# Substitutions in a minibinder against an XRE-family helix-turn-helix domain

Target, the helix-turn-helix domain of a bacterial XRE-family transcriptional regulator: MDDIALYEAAKAADDGNRIPAEVLYATLDGAHRIKAWRNYRKLTLQALADSAGISKAFLSQIENGKRTGTIAVLSALARALDVPVDLLAE

Starting minibinder, 92 residues: SSELERKEKRRRLLRLLVELAEEIGEPVEDFAKELEAFSIIAVEKGISAENAENAVLNMIEEQYGPEAAKKARKVFENPEFREKLKKILEED

Here is the predicted structure of the unmutated complex.
């Protein structure tokens, strides 16, 4: 794949969504995307879990990579964080 | 484990590109999604460091304009920066 094709493919993937610098740097340092967004929104683990309708323990396991949330759980978390679900998916 | 290794390569590449944007004094927020997509594609397709550099310079010029691209070209003239890019894309 040459440089022109690579440039065009990357451009086509641009959906206009912004990623705050704080979220970007946290994920580059290894934080789970959900945790990075939760910290950016200044939510406690308990507050996000309550808003998403899941237990604090389950959310902690997701944030630590010990469990993978279902699509329904990820959608609830995305709504609670006020971000598109694509920004939480790997 | 090769999935994990590719994920690590993508993260290392994305970090290097974010550092480039910061070094030339440009904000990353509106560019981050495009840089993430670039990092995924470049690692998955096994792009050479030379082609990656050329594509990044084109992306920076489109995003930030020709003066930013000129600053980015100076960063790429640093052999340490080029060697980091080459290590990420062309090794292992």
């Amino acid at each position: 794949m040459d440089d022109i094709a690579l440039y065009e493919a990357a451009k086509a993937a641009d959906d206009g969504n912004r990623i705050p610098a704080e979220v970007l740097y946290a994920t580059l340092d290894g934080a789970h995307r959900i945790k990075a967004w939760r910290n950016y929104r200044k939510l406690t683990l308990q507050a996000l879990a309550d808003s998403a309708g899941i237990s604090k323990a389950f959310l902690s396991q997701i944030e630590n990579g010990k469990r993978t949330g279902t699509i329904a759980v990820l959608s609830a978390l995305a709504r609670a964080l006020d971000v598109p679900v694509d920004l939480l998916a790997e | 484990s090769s999935e994990l290794e590719r994920k690590e390569k993508r993260r290392r590449l994305l970090r290097l590109l974010v550092e480039l944007a910061e070094e030339i004094g440009e904000p990353v927020e509106d560019f981050a999604k495009e840089l993430e997509a670039f990092s995924i594609i470049a690692v998955e397709k096994g792009i050479s460091a030379e082609n990656a550099e050329n594509a990044v310079l084109n992306m920076i010029e489109e995003q930030y304009g020709p003066e930013a691209a000129k600053k980015a070209r100076k960063v790429f003239e640093n052999p340490e920066f080029r060697e980091k890019l080459k290590k990420i894309l062309e090794e292992d």

## The site

Binder helix 1 lies against target L24, Y25 and L28. Helix 2 follows the target loop around I19 and continues to the target's N-terminal helix, where it joins binder helix 3 in covering target L6, Y7 and A10.

Every structure and effect described here comes from computational prediction, not measurement. Each mutant is made from, and compared with, the parent sequence, meaning the best design so far. Target residues are always labelled as such, and all others belong to the binder.

## Helix 1, the target loop and the N-terminal helix

The first mutant is E22→Y/A55→L. E22 hydrogen-bonds to target Y25 and rests against it, while A55 sits among target D3, L6 and Y7. The pair is predicted to impair binding and is not kept. The binder cannot be placed with confidence, so a lost hydrogen bond and crowding by leucine are only possible explanations.

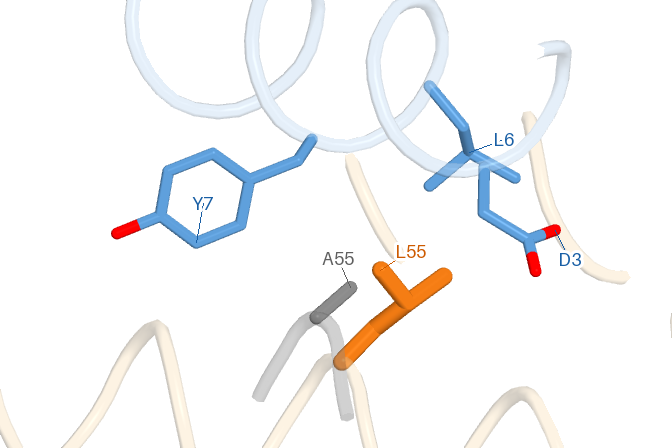
A55→L beside target D3, L6 and Y7, with the old side chain in gray, the new one in orange and target residues in blue. Throughout, dashed lines are the polar contacts of just the one model drawn; some don't hold up in repeat predictions, and the text doesn't count them.

V18→L lengthens a helix 1 side chain that nestles against target L24, Y25 and L28. This is expected to reduce affinity, and valine stays. No reliable bound arrangement emerges. Since both residues are hydrophobic, size or shape is the likely problem.

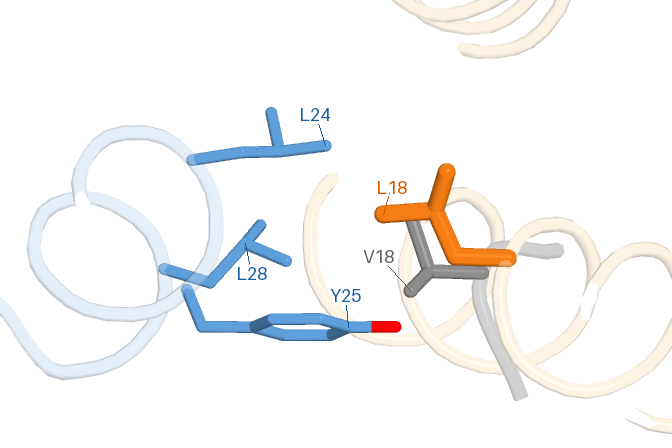
V18→L with target L24, Y25 and L28.

E29→R reverses a charge in helix 2, where glutamate lies along target I19, P20 and A21 and shares a backbone hydrogen bond with target I19. The substitution is predicted to be harmful. Its contacts are uncertain, but arginine may be unwelcome beside the positive charge of target R18.

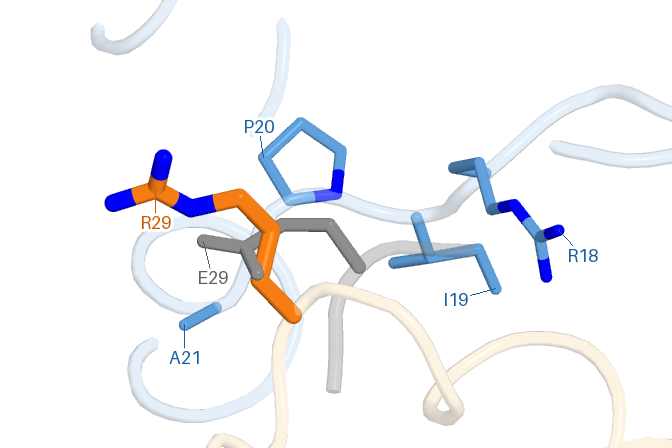
E29→R beside target R18, I19, P20 and A21.

In R15→N/A42→V, the original arginine touches target L28, hydrogen-bonds to its backbone and forms a salt bridge with target D29, while A42 only grazes target L6. The modelled interface deteriorates sharply, leaving no dependable placement. Short, neutral asparagine cannot replace the salt bridge, and valine may be too bulky, but their effects cannot be separated.

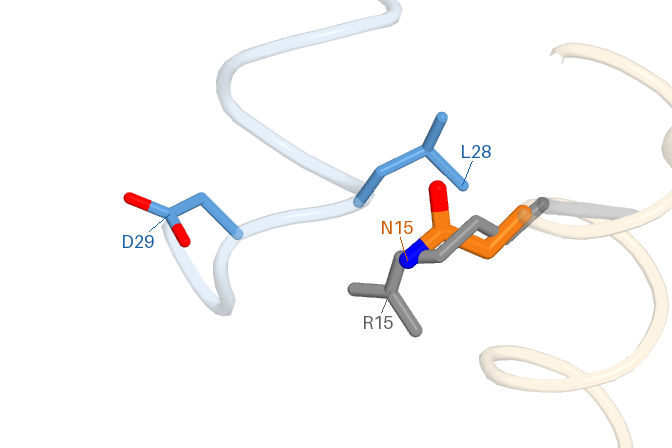
R15→N with target L28 and D29.

E34→I replaces a helix 2 glutamate that contacts target A10 and forms a salt bridge with target K11, close to the like charge of target D14. It is predicted to improve binding and enters the parent sequence. Isoleucine rests against target A10 and D14. Relief of repulsion and nonpolar packing probably outweigh the lost salt bridge, along with the loss of the E29 backbone bond to target I19 and the D30 contacts with target R18.

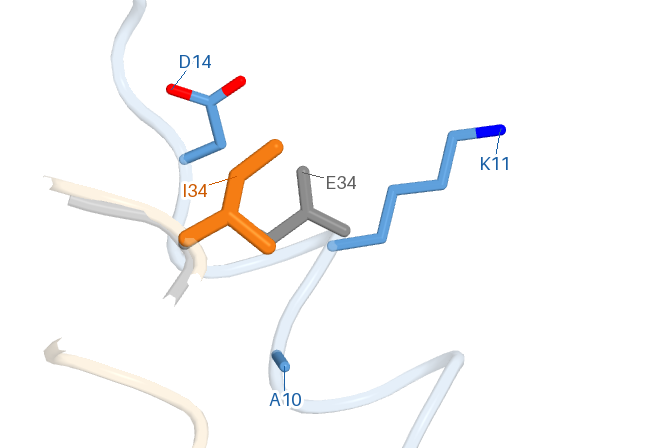
E34→I among target A10, K11 and D14.

L14→Y/E22→Q alters a leucine touching target L28 and the glutamate that lies against and hydrogen-bonds to target Y25. Affinity is expected to fall, so neither is kept. Y14 reaches target L24 as well as L28, and Q22 retains the hydrogen bond but not the packing. D30 regains its salt bridge with target R18, while K7 loses its own with target E90. The wider aromatic contact apparently fails to offset the losses.

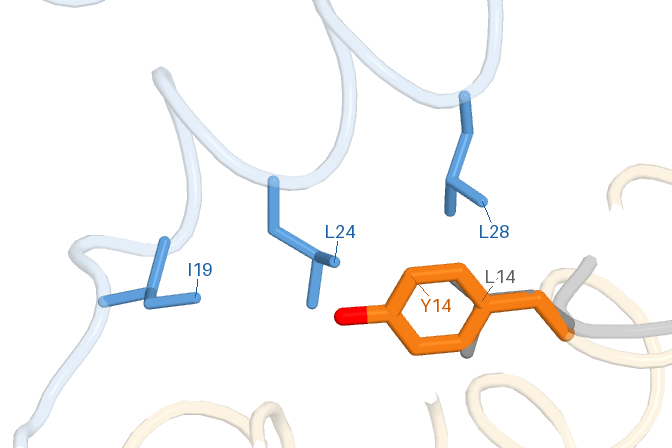
L14→Y with target I19, L24 and L28.

## Helices 2 and 3 around target Y7

E62→D shortens an acid that lies against target Y7, hydrogen-bonds to it and pairs with target K11. The change is predicted to be harmless but brings no gain, and the parent sequence stands. Aspartate makes the same contacts, suggesting that either length can deliver the carboxylate.

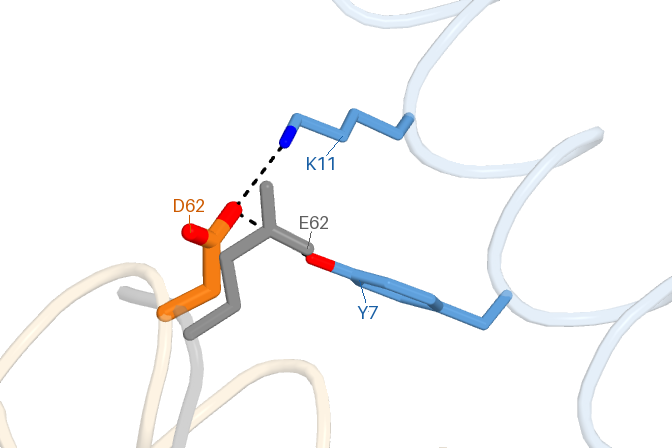
E62→D beside target Y7 and K11.

F38→L/N58→Y changes a phenylalanine covering target L6 and A10 and an asparagine that scarcely reaches target D3 and Y7. The modelled interface improves, and both substitutions are carried forward. L38 keeps the same partners, while Y58 spreads over target D3, I4 and Y7. Both Y58 and N54 now hydrogen-bond to target D3. Fuller coverage of this target helix is a plausible cause, although a better fit at 38 could also contribute.

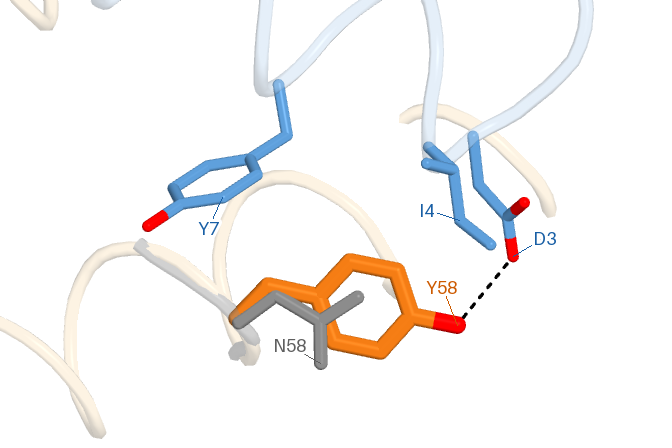
N58→Y with target D3, I4 and Y7.

K33→M/A55→K removes a charge lying against target N17, I19 and L87, and adds one where alanine meets target D3, L6 and Y7. This is predicted to impair binding severely, and the complex cannot be modelled reliably. Both mutants that enlarge A55 fare poorly, which hints at a tight space, but neither tests that position alone.

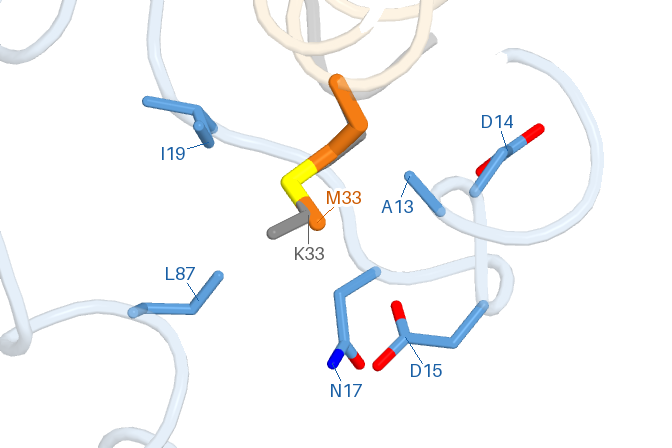
K33→M near target D15, N17, I19 and L87.

## Charged positions in and beyond the interface

R15→K swaps one basic residue for another where arginine touches target L28, bonds to its backbone and pairs with target D29. Predicted binding is essentially unchanged, and arginine stays. Lysine keeps only the salt bridge, while R11 picks up a hydrogen bond to the target L28 backbone. The retained charge and this neighbor's help may explain the tolerance.

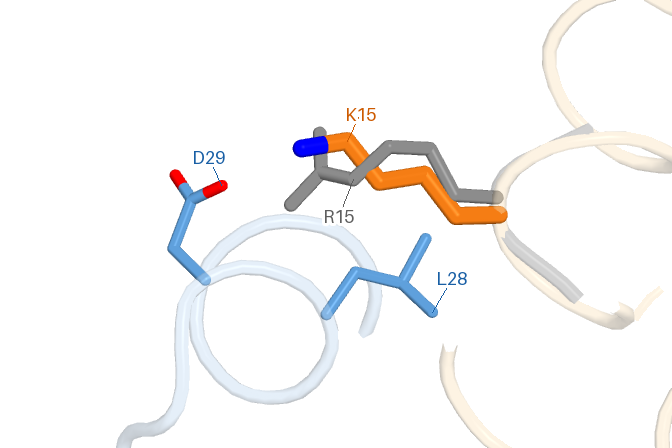
R15→K beside target L28 and D29.

E83→K reverses a charge in helix 5, at a position with no persistent target contact. It is predicted to be harmless and is not adopted. Lysine makes no lasting contact either, which probably explains the indifference, although R11 again gains a bond to the target L28 backbone.

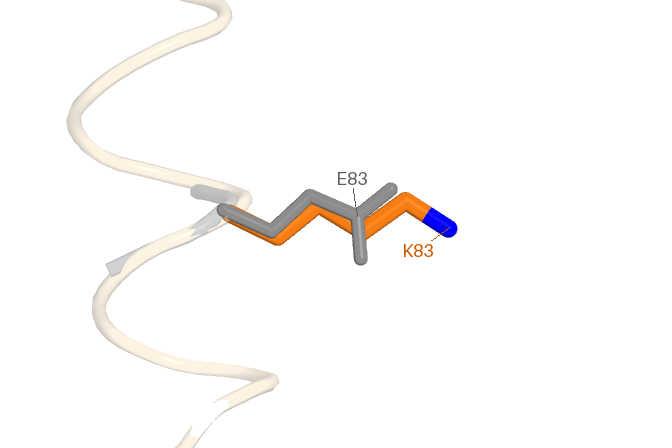
E83→K, with no target residue close enough to draw.

E29→A/E36→H removes two acids: E29 touches target P20 and A21 and bonds to the latter's backbone, and E36 forms a salt bridge with target R33. The combination is expected to reduce affinity. A29 only brushes the target loop, and H36 makes a hydrogen bond in place of the salt bridge. K33 gains a salt bridge with target D15, but A32 and A37 lose their packing against target I19 and A10, respectively. Helix 2 seems less well seated, through either substitution or both.

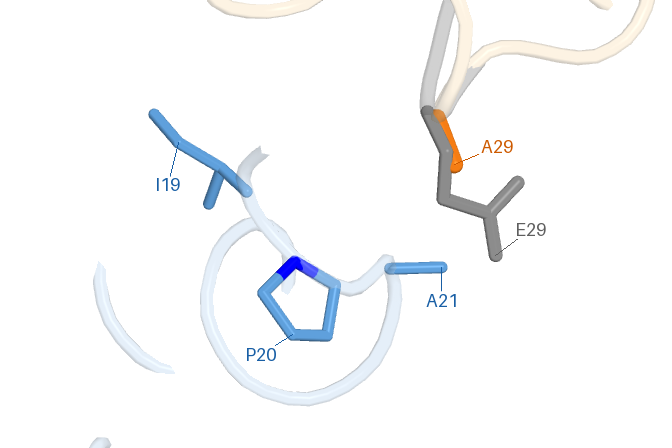
E29→A with target I19, P20 and A21.

## Helix 3 at the target's N-terminus

N51→K replaces an asparagine resting against target D2 and D3. Little change in affinity is expected, and the parent sequence is retained. Despite the nearby acids, lysine forms no salt bridge and only skims target M1, D3 and L6. Q63 gains a hydrogen bond to target Y7, perhaps balancing losses that include the Y58 bond to target D3.

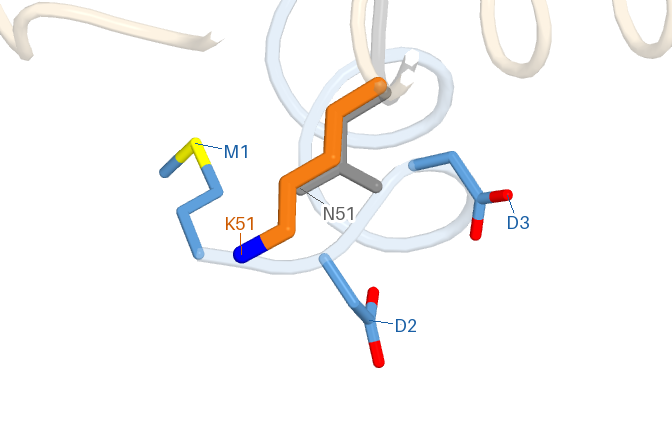
N51→K near target M1, D2 and D3.

N51→Y puts an aromatic ring at the same contact with target D2 and D3. The modelled interface deteriorates. Tyrosine touches both acids and bonds to the target D2 backbone, and Q63 again bonds to target Y7. However, K45 and I47 lose target M1, and N54 loses its hydrogen bond to target D3. The ring may win its contacts at its neighbors' expense.

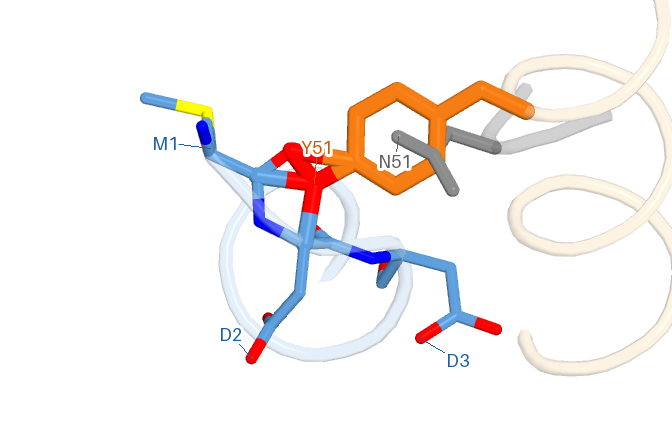
N51→Y near target M1, D2 and D3.

Y58→L replaces the tyrosine that covers target D3, I4 and Y7 and hydrogen-bonds to the first of these. The swap is predicted to be harmless, though tyrosine is kept. Leucine retains only the packing against target I4 and Y7, suggesting that the hydrogen bond and the aromatic ring are dispensable.

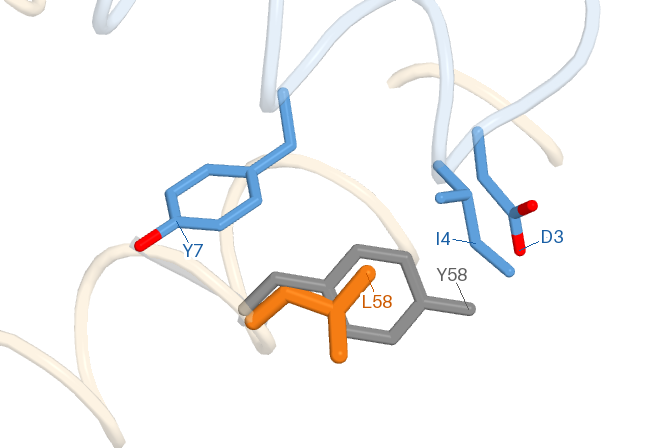
Y58→L with target D3, I4 and Y7.

## Helix 2 and its neighbors

K33→R keeps the positive charge at a position lying against target N17, I19 and L87. It is expected to enhance affinity greatly and joins the parent sequence. Arginine preserves those contacts and adds a salt bridge with target D15, despite the nearby like charge of target R33. Elsewhere, V18 gains packing against target L24, E29 meets target I19 and D30 pairs with target R18, while Y58 loses its bond to target D3 and E62 its packing against target K11. The broad guanidinium group may reach the acid in a way that also settles helix 2 along the loop.

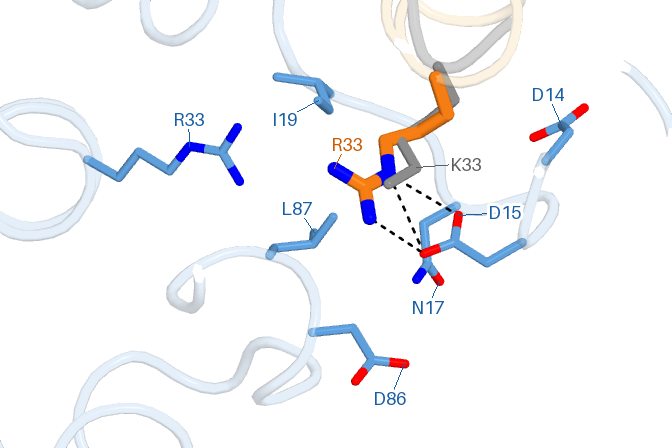
Binder K33→R among target D15, N17, I19, R33, D86 and L87.

F31→L/E62→D changes a phenylalanine with no lasting target contact and the glutamate that engages target Y7 and K11. Together they are predicted to be helpful, and both are kept. L31 makes no lasting contact either and D62 keeps the same interactions, so the contacts do not explain the gain. E62→D alone is neutral in an earlier parent sequence, which points tentatively to position 31 or the combination, perhaps through packing within the binder.

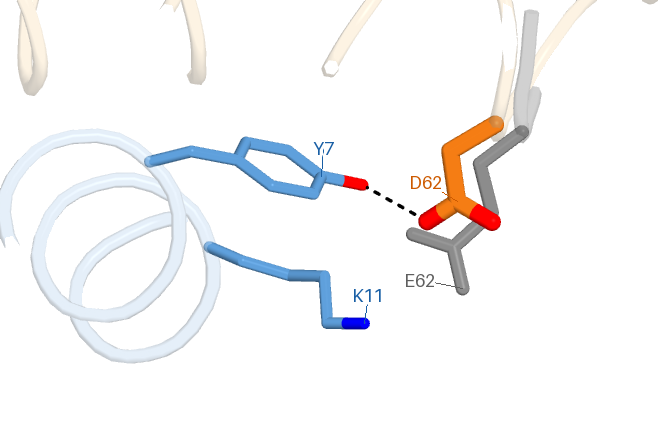
E62→D with target Y7 and K11.

A42→L/I47→L alters an alanine against target L6 and a loop isoleucine touching target M1 and L6. The mutant is predicted to be very harmful and is dropped. Both leucines contact target L6, but position 47 loses target M1. Although Q63 gains a bond to target Y7, the distant E29 loses its salt bridge with target R18 and its backbone bond and packing with target I19. Added bulk or altered branching may shift helix 2 as a whole.

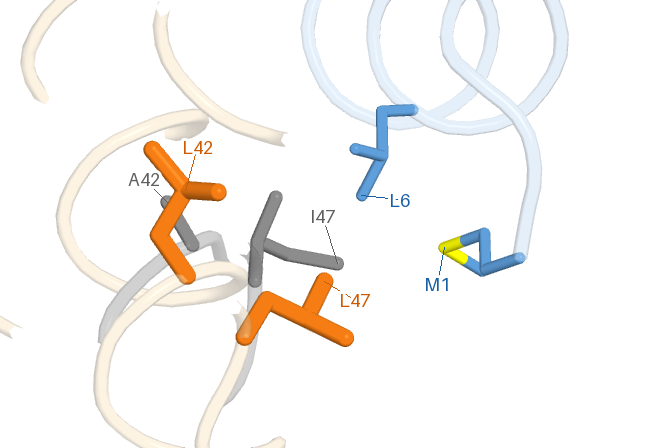
A42→L/I47→L beside target M1 and L6.

## The whole interface

The best design carries F31→L/K33→R/E34→I/F38→L/N58→Y/E62→D. It is predicted to bind far better than the starting minibinder, and its interface is modelled with confidence.

Final sequence: SSELERKEKRRRLLRLLVELAEEIGEPVEDLARILEALSIIAVEKGISAENAENAVLYMIEDQYGPEAAKKARKVFENPEFREKLKKILEED

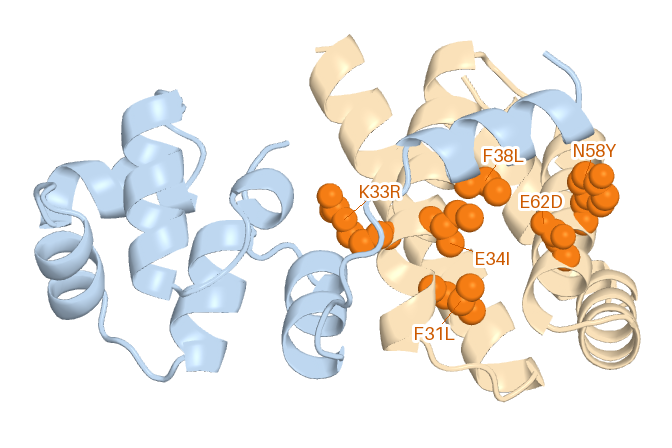
The final complex, with the target in pale blue, the binder in pale orange and side chains that differ from the start as orange spheres.

Along the target loop, the predictions most clearly favor arginine at binder position 33, lying against target I19 and L87 and pairing with target D15. They prefer isoleucine to glutamate at 34, beside target A10 and D14. Glutamate is favored over arginine at 29, and an acid at 36 complements target R33, though 36 is never tested alone.

On helix 1, the favored arrangement has L14 and a compact V18 on the hydrophobic patch at target L24 and L28, a hydrogen-bonding residue at 22 for target Y25, and arginine or lysine at 15 for target D29. Against the target's N-terminal helix, it has aliphatic L38, I41 and I47 around target L6, tyrosine or leucine at 58 over target I4 and Y7, and an acid at 62 for target Y7 and K11.

The predictions argue against extra bulk where the surfaces already meet, directly for leucine at 18 and tyrosine at 51. Paired substitutions suggest, less certainly, that 42 and 55 should stay as small as alanine.